# Mutating a nanobody against a Butyrivibrio inorganic pyrophosphatase

The target was inorganic pyrophosphatase from an unclassified Butyrivibrio.

Target sequence: MRKEHRDPDYSDIIGKLVNCKMDRPLGSTHPRFPQMVYPVNYGYVEGIFAGDGAEQDIYLLGINEPVEEYFGRVVAVYHRLNDNEDKWIVVPDGYEITEKEILDQISFQERFFEGELYM

Starting nanobody, numbered sequentially along the chain: QVQLVESGGGLVQAGGSLRLSCAASGSTALIYYMGWYRQAPGKERELVAAILSENGAKYYADSVKGRFTISRDNAKNTVYLQMNSLKPEDTAVYYCAAELKRTGEEYWGQGTQVTVSS

A model of the two together, with the target as the first chain:
């Protein structure tokens, strides 16, 4: 008898409009690690908390300039299998993006983890 | 709040090896990097090695490159410093440190003594 596999359910998340704050705007570095440049806007959803008590991390795609805050739509979730962590994918409302485009843009960070994208 | 607990220090002959461990607990989801600093008597505390939590990027001081290796156990919020080819100049108290994303708040362990005899 095989163990039943249960995929996570993101139907309450995908399609949501959220207010995001960028703690790592596009092009930013940390003073101690100047070789690590963020190629996309990376931040969190204000007021939505993950199970560990931290606000939910997001990648903001489709904005090709640094921003500090953005109101956008969740179009996908990247589920990390290694540490069982979710990263939300946010774009401008109405912006169309493919799975390949998402995976290419987040690979700078996600290549170090095993994960699955849910759209 | 984050708590950091170091272990693995001790006395070793020059040319020997030690492995330090640092276990993080508490609000560990906010950790941006974990790293090792060291401080010898009469010297300033210096960054030895660091690893970023989000992507595993690693940084080393020039004085330890090729001899020390930092690594992380993703499941345990624990970082390790493998110290090989130790020299008397590596004698110091080694401190584990973490910096939180968003706030930049720093947390420090109590330190572990590494003594390298000639």
């Amino acid at each position: 008898m095989r163990k039943e596999h249960r995929d996570p359910d993101y139907s309450d998340i995908i399609g949501k409009l959220v207010n995001c704050k960028m703690d790592r705007p596009l092009g930013s570095t940390h003073p101690r690690f100047p070789q690590m440049v963020y190629p996309v806007n990376y931040g969190y959803v204000e007021g939505i908390f993950a199970g560990d008590g931290a606000e939910q991390d997001i990648y903001l795609l489709g904005i090709n300039e640094p921003v500090e805050e953005y109101f956008g739509r969740v179009v996908a979730v990247y589920h990390r299998l290694n540490d069982n962590e979710d990263k939300w994918i946010v774009v401008p409302d109405g912006y169309e993006i493919t799975e390949k485009e998402i995976l290419d843009q987040i690979s700078f960070q996600e290549r170090f983890f095993e994960g699955e994208l849910y759209m | 709040q984050v708590q950091l607990v170091e272990s693995g220090g001790g006395l070793v002959q020059a040319g020997g090896s030690l492995r330090l461990s640092c276990a993080a607990s508490g609000s560990t989801a906010l950790i941006y990097y974990m790293g090792w600093y060291r401080q010898a008597p009469g010297k300033e505390r210096e960054l030895v090695a660091a690893i970023l939590s989000e992507n595993g990027a690693k940084y080393y001081a020039d004085s330890v490159k090729g001899r020390f290796t930092i690594s992380r156990d993703n499941a345990k919020n624990t970082v390790y410093l493998q110290m090989n080819s130790l020299k008397p100049e590596d004698t110091a108290v080694y401190y584990c440190a973490a910096e939180l994303k968003r706030t930049g708040e720093e947390y420090w362990g109590q330190g572990t003594q590494v003594t390298v005899s000639s």

All structures and changes in binding were computed, not measured.

## 1. Y33H+E54K+N55M+R102N

Y33H+E54K+N55M+R102N: a far worse predicted binder than the starting design, which was kept. The variant could not be placed reliably on the target.

Originally, binder Y33 had touched target R32 and F33, and binder N55 had rested on target M36, Q109 and F112. Binder E54 had formed salt bridges with target R80 and K87, and binder R102 with target D23 and D57. Reversing one charge and removing the other probably hurt, though no mutation was isolated.

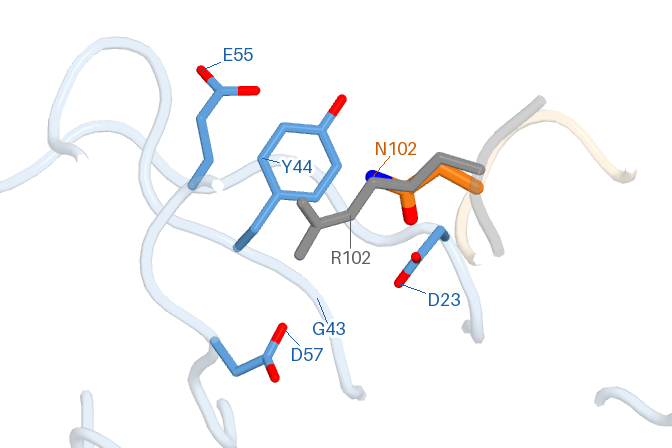
R102N laid onto the earlier design's pose, with the old side chain gray, the new one orange, and target residues including D23, Y44 and D57 blue. The close-ups each come from a single predicted structure, whose polar contacts are dashed; some don't hold up in repeat predictions, and the text doesn't count them.

## 2. L52I+K58I

The L52I+K58I variant was expected to bind more tightly than the starting design. It became the best design so far, and both mutations were carried forward.

In CDR2, binder I52 lay against target F33 and M36, just as leucine had. Neither lysine nor isoleucine at binder position 58 made a lasting contact, and binder N55 lost its packing against target F112. These contacts did not explain the gain.

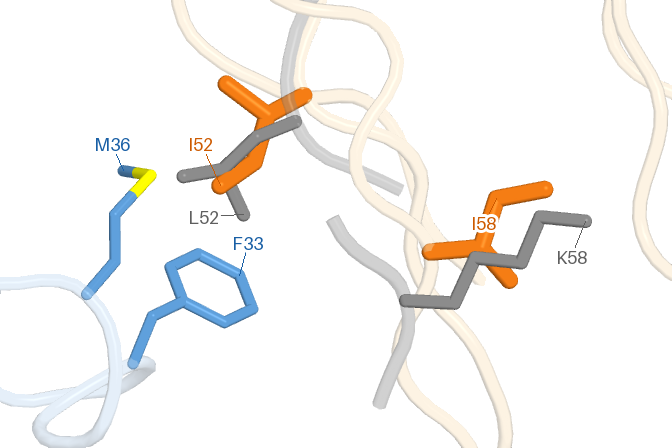
L52I and K58I, with target F33 and M36.

## 3. E54Q

The binder with E54Q was a weaker predicted hit than the best design so far, and E54 stayed.

The glutamate had formed a salt bridge with target K87 and had both packed against and hydrogen-bonded to target Y42. Glutamine lost these contacts, kept a backbone hydrogen bond to target R80 and found a hydrogen bond to target Y38. Since the two side chains are similar in size, the negative charge appeared to be worth having, even with the like charge of target D57 nearby.

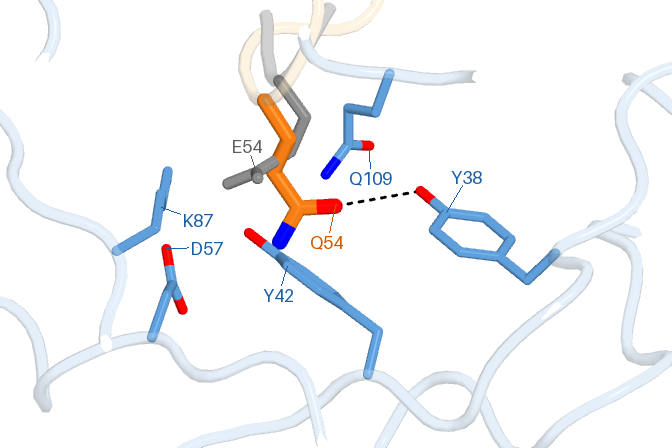
E54Q, with target Y38, Y42, D57 and K87.

## 4. A29N+L30A+Y32E+I52A

Under A29N+L30A+Y32E+I52A, predicted binding was better, and all four mutations joined the best design so far.

In CDR1, binder N29 kept alanine's contact with target D52, reached target E85 and hydrogen-bonded to the backbone of target D83. Binder A30 exchanged leucine's packing on target A54 for a backbone hydrogen bond to target D52. Binder E32 touched only target H30, whereas tyrosine had also reached R24, F33 and Y38. Binder A52 held target F33 but let go of M36.

Elsewhere, binder Y33 gained contact with target H30, and binder L47 with target R32, while binder E99 and E106 lost those respective partners. Binder E54 came near the like-charged target E85. The new polar contacts may have outweighed the losses, but no single mutation could be credited.

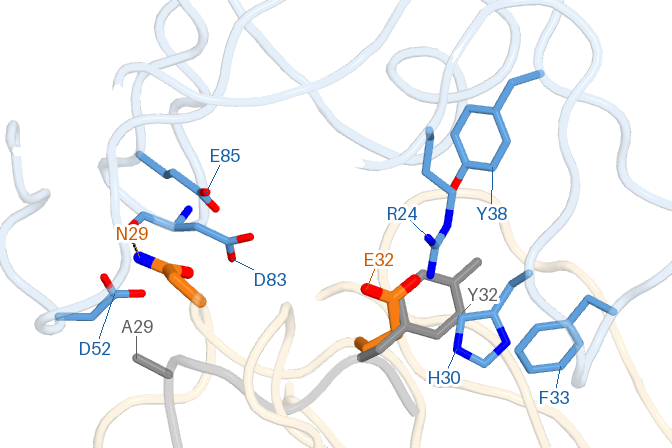
Y32E and A29N, with target R24, H30, F33, Y38, D52, D83 and E85.

## 5. N29Q+Y33M

N29Q+Y33M seemed to leave predicted affinity about intact, and neither mutation was adopted.

Binder Q29 still lay against target D52 and E85. Its hydrogen bond to target D83 was gone, but its backbone and that of binder T28 now bonded to target D52. Binder M33 kept tyrosine's packing on target R32 and F33, without the hydrogen bond to R32 or the contact with target H30. Either both positions were tolerant or the effects cancelled.

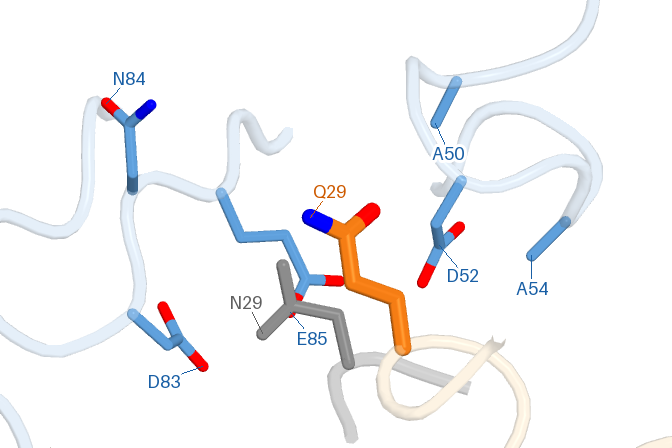
N29Q, with target D52, D83 and E85.

## 6. I51V+S53F+G56R+R102S

The I51V+S53F+G56R+R102S variant was predicted to lose much of its affinity and was dropped. No dependable model of the complex emerged.

Binder I51, S53 and G56 had only grazed target F33, F113 and F112, respectively. Binder R102, in CDR3, had paired with target D23 and D57, leaned on target Y44 and bonded to the backbone of target E55. Serine has neither the reach nor the charge for that role, although the added bulk in CDR2 could also have been responsible.

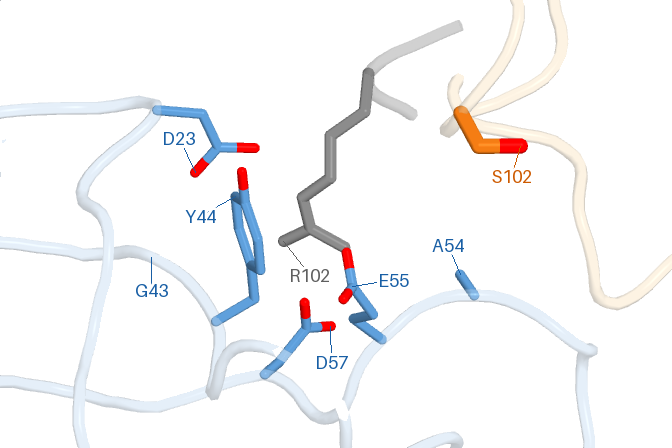
R102S, with target D23, Y44, E55 and D57.

## 7. E32D+E54S

E32D+E54S: a far worse binder by prediction, so the best design so far stood. The variant's position on the target was uncertain.

Binder E32 had rested on target H30, and aspartate offered the same charge with less reach. Serine at binder position 54 removed the carboxylate that had engaged target Y42, R80 and K87. Given E54Q, that loss was a likely cause, but E32D may have contributed.

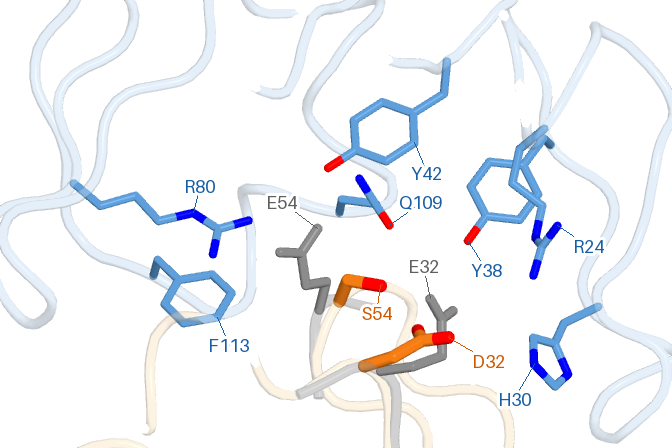
E54S and E32D laid onto the earlier design's pose, with target R24, H30, Y42 and R80.

## 8. A50V+I58Y

Compared with the best design so far, A50V+I58Y was expected to bind far more weakly. It had no trustworthy binding mode and was set aside.

Binder A50 had sat against target F33, which binder I58 only brushed. Both mutations added volume near that ring, so crowding was plausible, but this pair could not show which position objected.

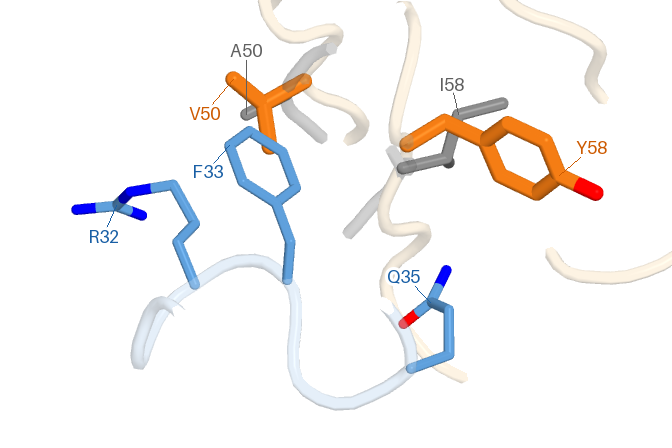
A50V and I58Y, with target R32, F33 and Q35.

## 9. A50I

The binder with A50I came out as a far weaker predicted hit, and alanine was retained.

Binder I50 still touched target F33, but the surrounding contacts shifted. Binder Y33 lost target H30, binder L47 lost target R32, and binder N55 lost a hydrogen bond to target Y38. Binder E32 did gain a hydrogen bond to target H30. The larger, branched side chain probably disturbed a close fit around F33, an interpretation that also suited the variant containing A50V.

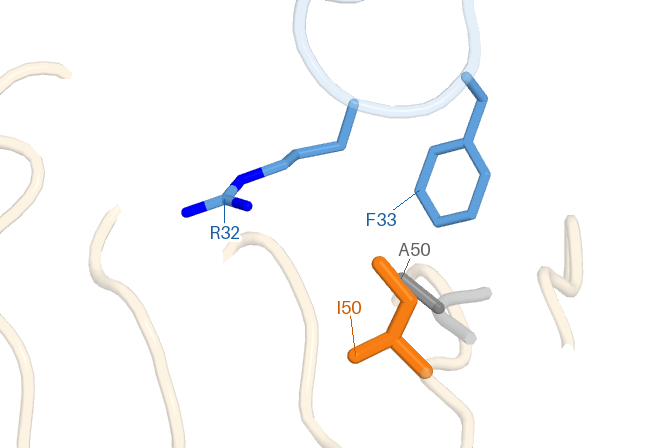
A50I, with target R32 and F33.

## 10. N29S

Under N29S, computed binding was essentially unaffected, and N29 remained.

Binder S29 hydrogen-bonded to target D52 through both side chain and backbone, and still touched target E85. Asparagine's bond to the backbone of target D83 disappeared, as did a salt bridge between binder K101 and target E85. Together with the variant containing N29Q, this suggested that polar side chains of several lengths could serve beside this acidic patch.

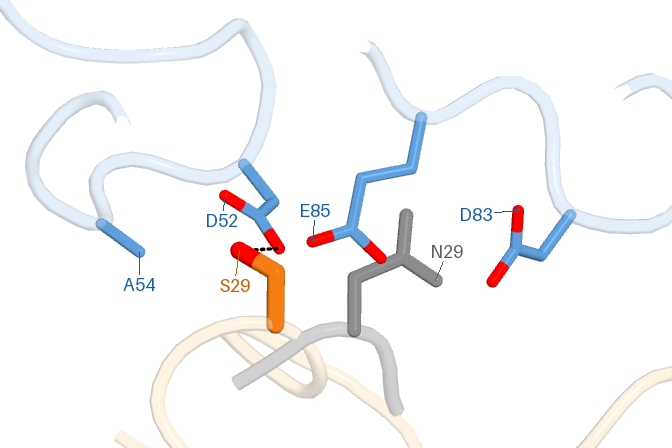
N29S, with target D52, D83 and E85.

## 11. S27P+A52F+G56N+R102Y

S27P+A52F+G56N+R102Y appeared to diminish predicted affinity sharply, and none was kept. The variant found no convincing placement.

Binder S27 and G56 had been at the fringe, near target D52 and F112 respectively, while binder A52 had packed directly against target F33. Phenylalanine may have fitted poorly there. Tyrosine at binder position 102 could in principle pack on target Y44, but could not replace the salt bridges to target D23 and D57. The individual effects remained unresolved.

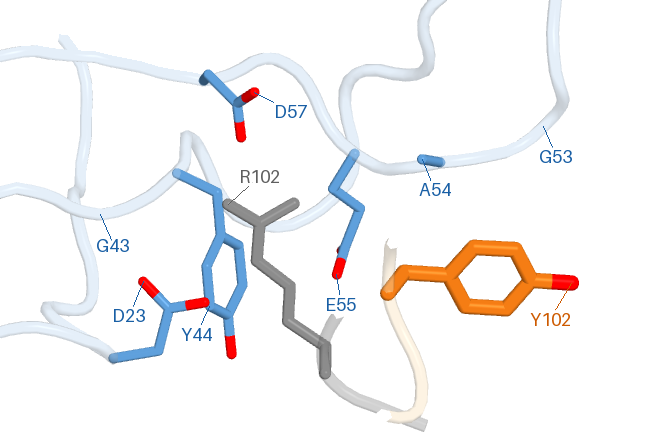
R102Y, with target D23, Y44, E55 and D57.

## 12. I58P

The I58P variant was predicted to lose a great deal of affinity, so I58 stayed. Its complex could not be modelled with confidence.

Binder I58 had scarcely reached target F33, so lost side-chain contact hardly explained the drop. Proline restricts the backbone and removes an amide hydrogen. It may have distorted the end of CDR2, next to binder Y59, which had packed on target F33 in the starting design.

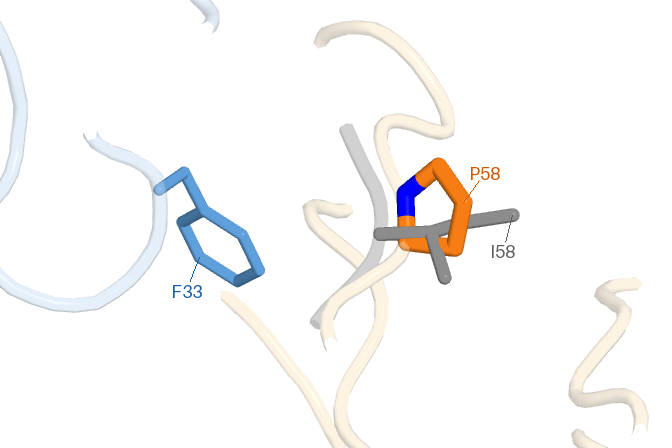
I58P laid onto the earlier design's pose, with target F33.

## 13. A52V+R102L

A52V+R102L: a much worse predicted binder, with no reliable pose, and not carried forward.

Binder A52 had touched target F33, but earlier designs had accommodated leucine and isoleucine there, so valine's size alone was a poor explanation. The stronger suspect was R102L, which left an uncharged, hydrophobic side chain where arginine had paired with target D23 and D57. This remained an inference, since the mutations came together.

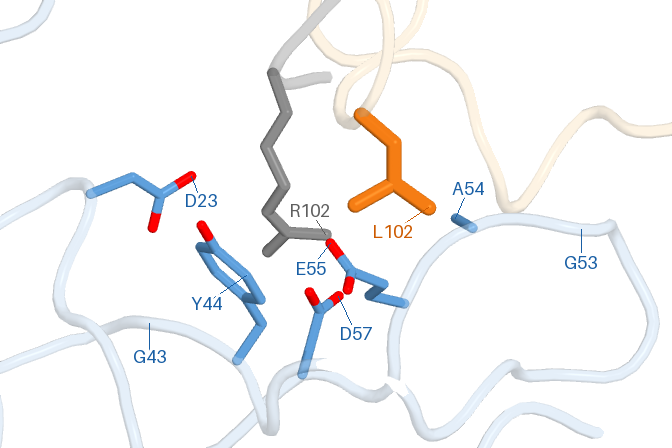
R102L laid onto the earlier design's pose, with target D23, Y44, E55 and D57.

## 14. I51Y

The I51Y variant was expected to bind far more weakly than the best design so far and was discarded. How it would sit on the target was unclear.

Binder I51 had made only glancing contact with target F33, too little to explain the result. This residue usually points into a nanobody's core, where a bulky tyrosine could have displaced CDR2 and with it the binder's A50 and A52.

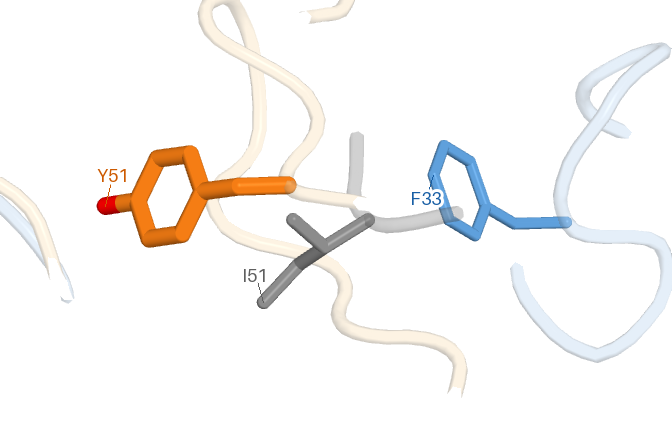
I51Y, with target F33.

## 15. Y33E

The binder with Y33E was a predicted hit comparable to the best design so far, which it did not replace.

Binder Y33 had packed against target H30, R32 and F33 and hydrogen-bonded to R32. Glutamate lost H30, kept the other packing and formed a salt bridge with R32. Binder Y59 also gained contact with target R32, and binder N74 with target F113. The aromatic ring thus seemed dispensable, but a complementary charge brought no net gain, perhaps because taking a carboxylate out of water is costly.

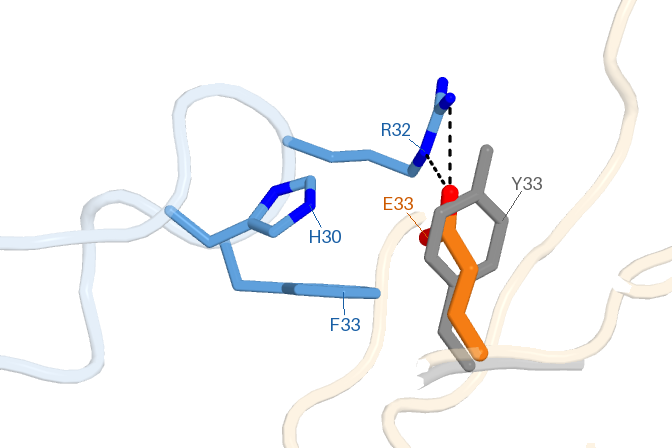
Y33E, with target H30, R32 and F33.

## 16. E32S+A52R

Under E32S+A52R, modelled binding was far worse, and both mutations were rejected. No well-defined complex was obtained.

Serine shortened the side chain with which binder E32 had reached target H30. Arginine put a long, charged group where binder A52 had met target F33. That spot had accepted aliphatic residues and may have been ill suited to a charge, though either mutation could have caused the loss.

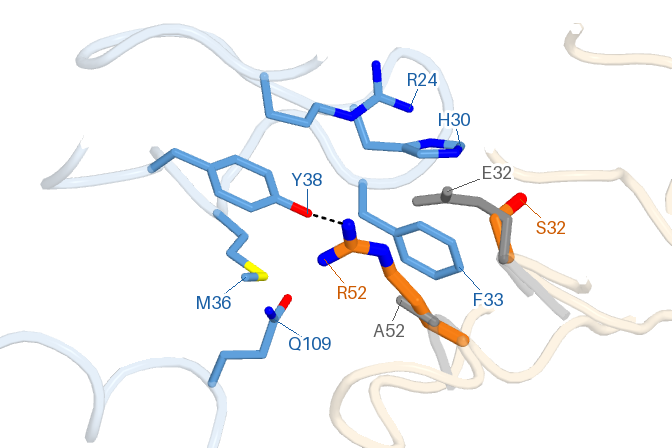
A52R and E32S, with target R24, H30, F33 and M36.

## 17. E54G+I58K

E54G+I58K seemed to reduce predicted affinity greatly, leaving the best design so far unchanged. The variant lacked a credible bound arrangement.

Glycine removed the side chain through which binder E54 had bonded to target Y42 and paired with target R80 and K87, and it may also have loosened the loop. I58K restored the starting lysine at a binder position that hardly met target F33. Because the starting design had tolerated that lysine, E54G was the likelier cause.

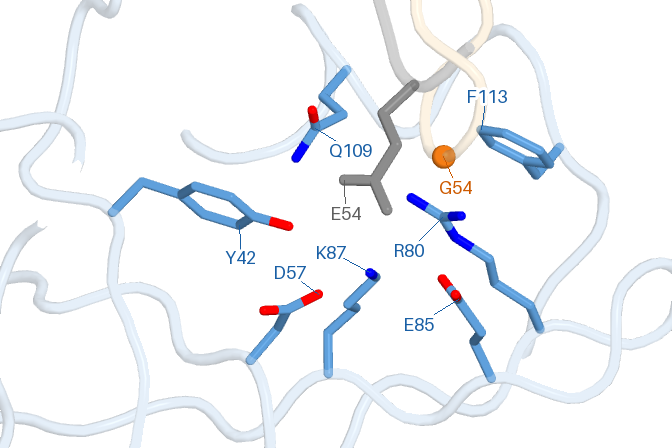
E54G, with target Y42, R80 and K87.

## 18. Y33N

The Y33N variant was predicted to gain affinity, and the mutation was adopted.

Binder N33 kept tyrosine's packing on target F33 and its hydrogen bond to target R32, and now hydrogen-bonded to target H30 as well. Binder E99 regained its hydrogen bond to target H30 and formed a salt bridge with target R32, while binder N74 reached target F113. Neither methionine nor glutamate had bonded to H30. The compact amide probably suited both polar partners while leaving room for binder E99.

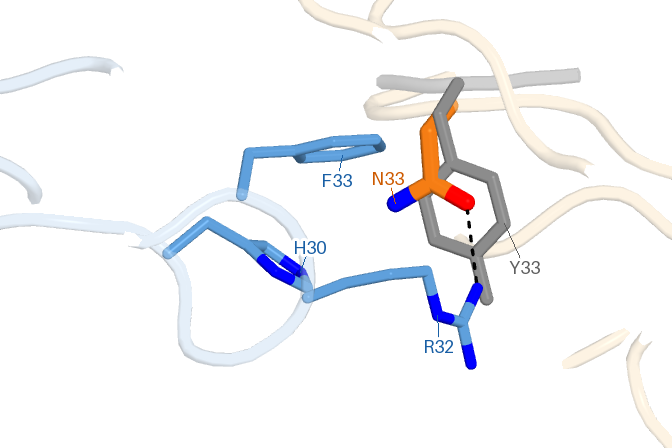
Y33N, with target H30, R32 and F33.

## Final design

The best design overall was variant 18, carrying A29N+L30A+Y32E+Y33N+L52A+K58I relative to the start. It was predicted to bind far better than the starting nanobody, and its interface was modelled with confidence.

Final sequence: QVQLVESGGGLVQAGGSLRLSCAASGSTNAIENMGWYRQAPGKERELVAAIASENGAIYYADSVKGRFTISRDNAKNTVYLQMNSLKPEDTAVYYCAAELKRTGEEYWGQGTQVTVSS

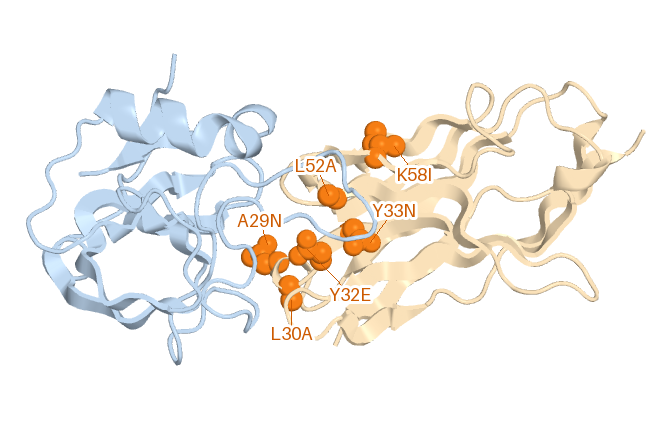
The whole final complex, with the target pale blue, the binder pale orange and the side chains that differ from the start as orange spheres.

## What this target wanted from a binder

Against the target loop bearing H30, R32 and F33, the predictions favored compact side chains. Asparagine did best at binder position 33, bonding to target H30 and R32 alongside binder E99. Alanine was preferred at binder position 50, against target F33. It also served at position 52, though its benefit there was never isolated.

The predictions also favored complementary charges: glutamate at binder position 54 for target R80 and K87, and arginine at binder position 102 for target D23 and D57. A single mutation supported the first. The second was less certain, because every variant lacking R102, though far worse, carried other mutations. Binder position 29, beside target D52 and E85, accepted several neutral polar residues.

The predictions argued against removing either charge, enlarging binder A50, or placing tyrosine at binder position 51 or proline at 58, where the shape of CDR2 probably mattered more than direct contact with the target.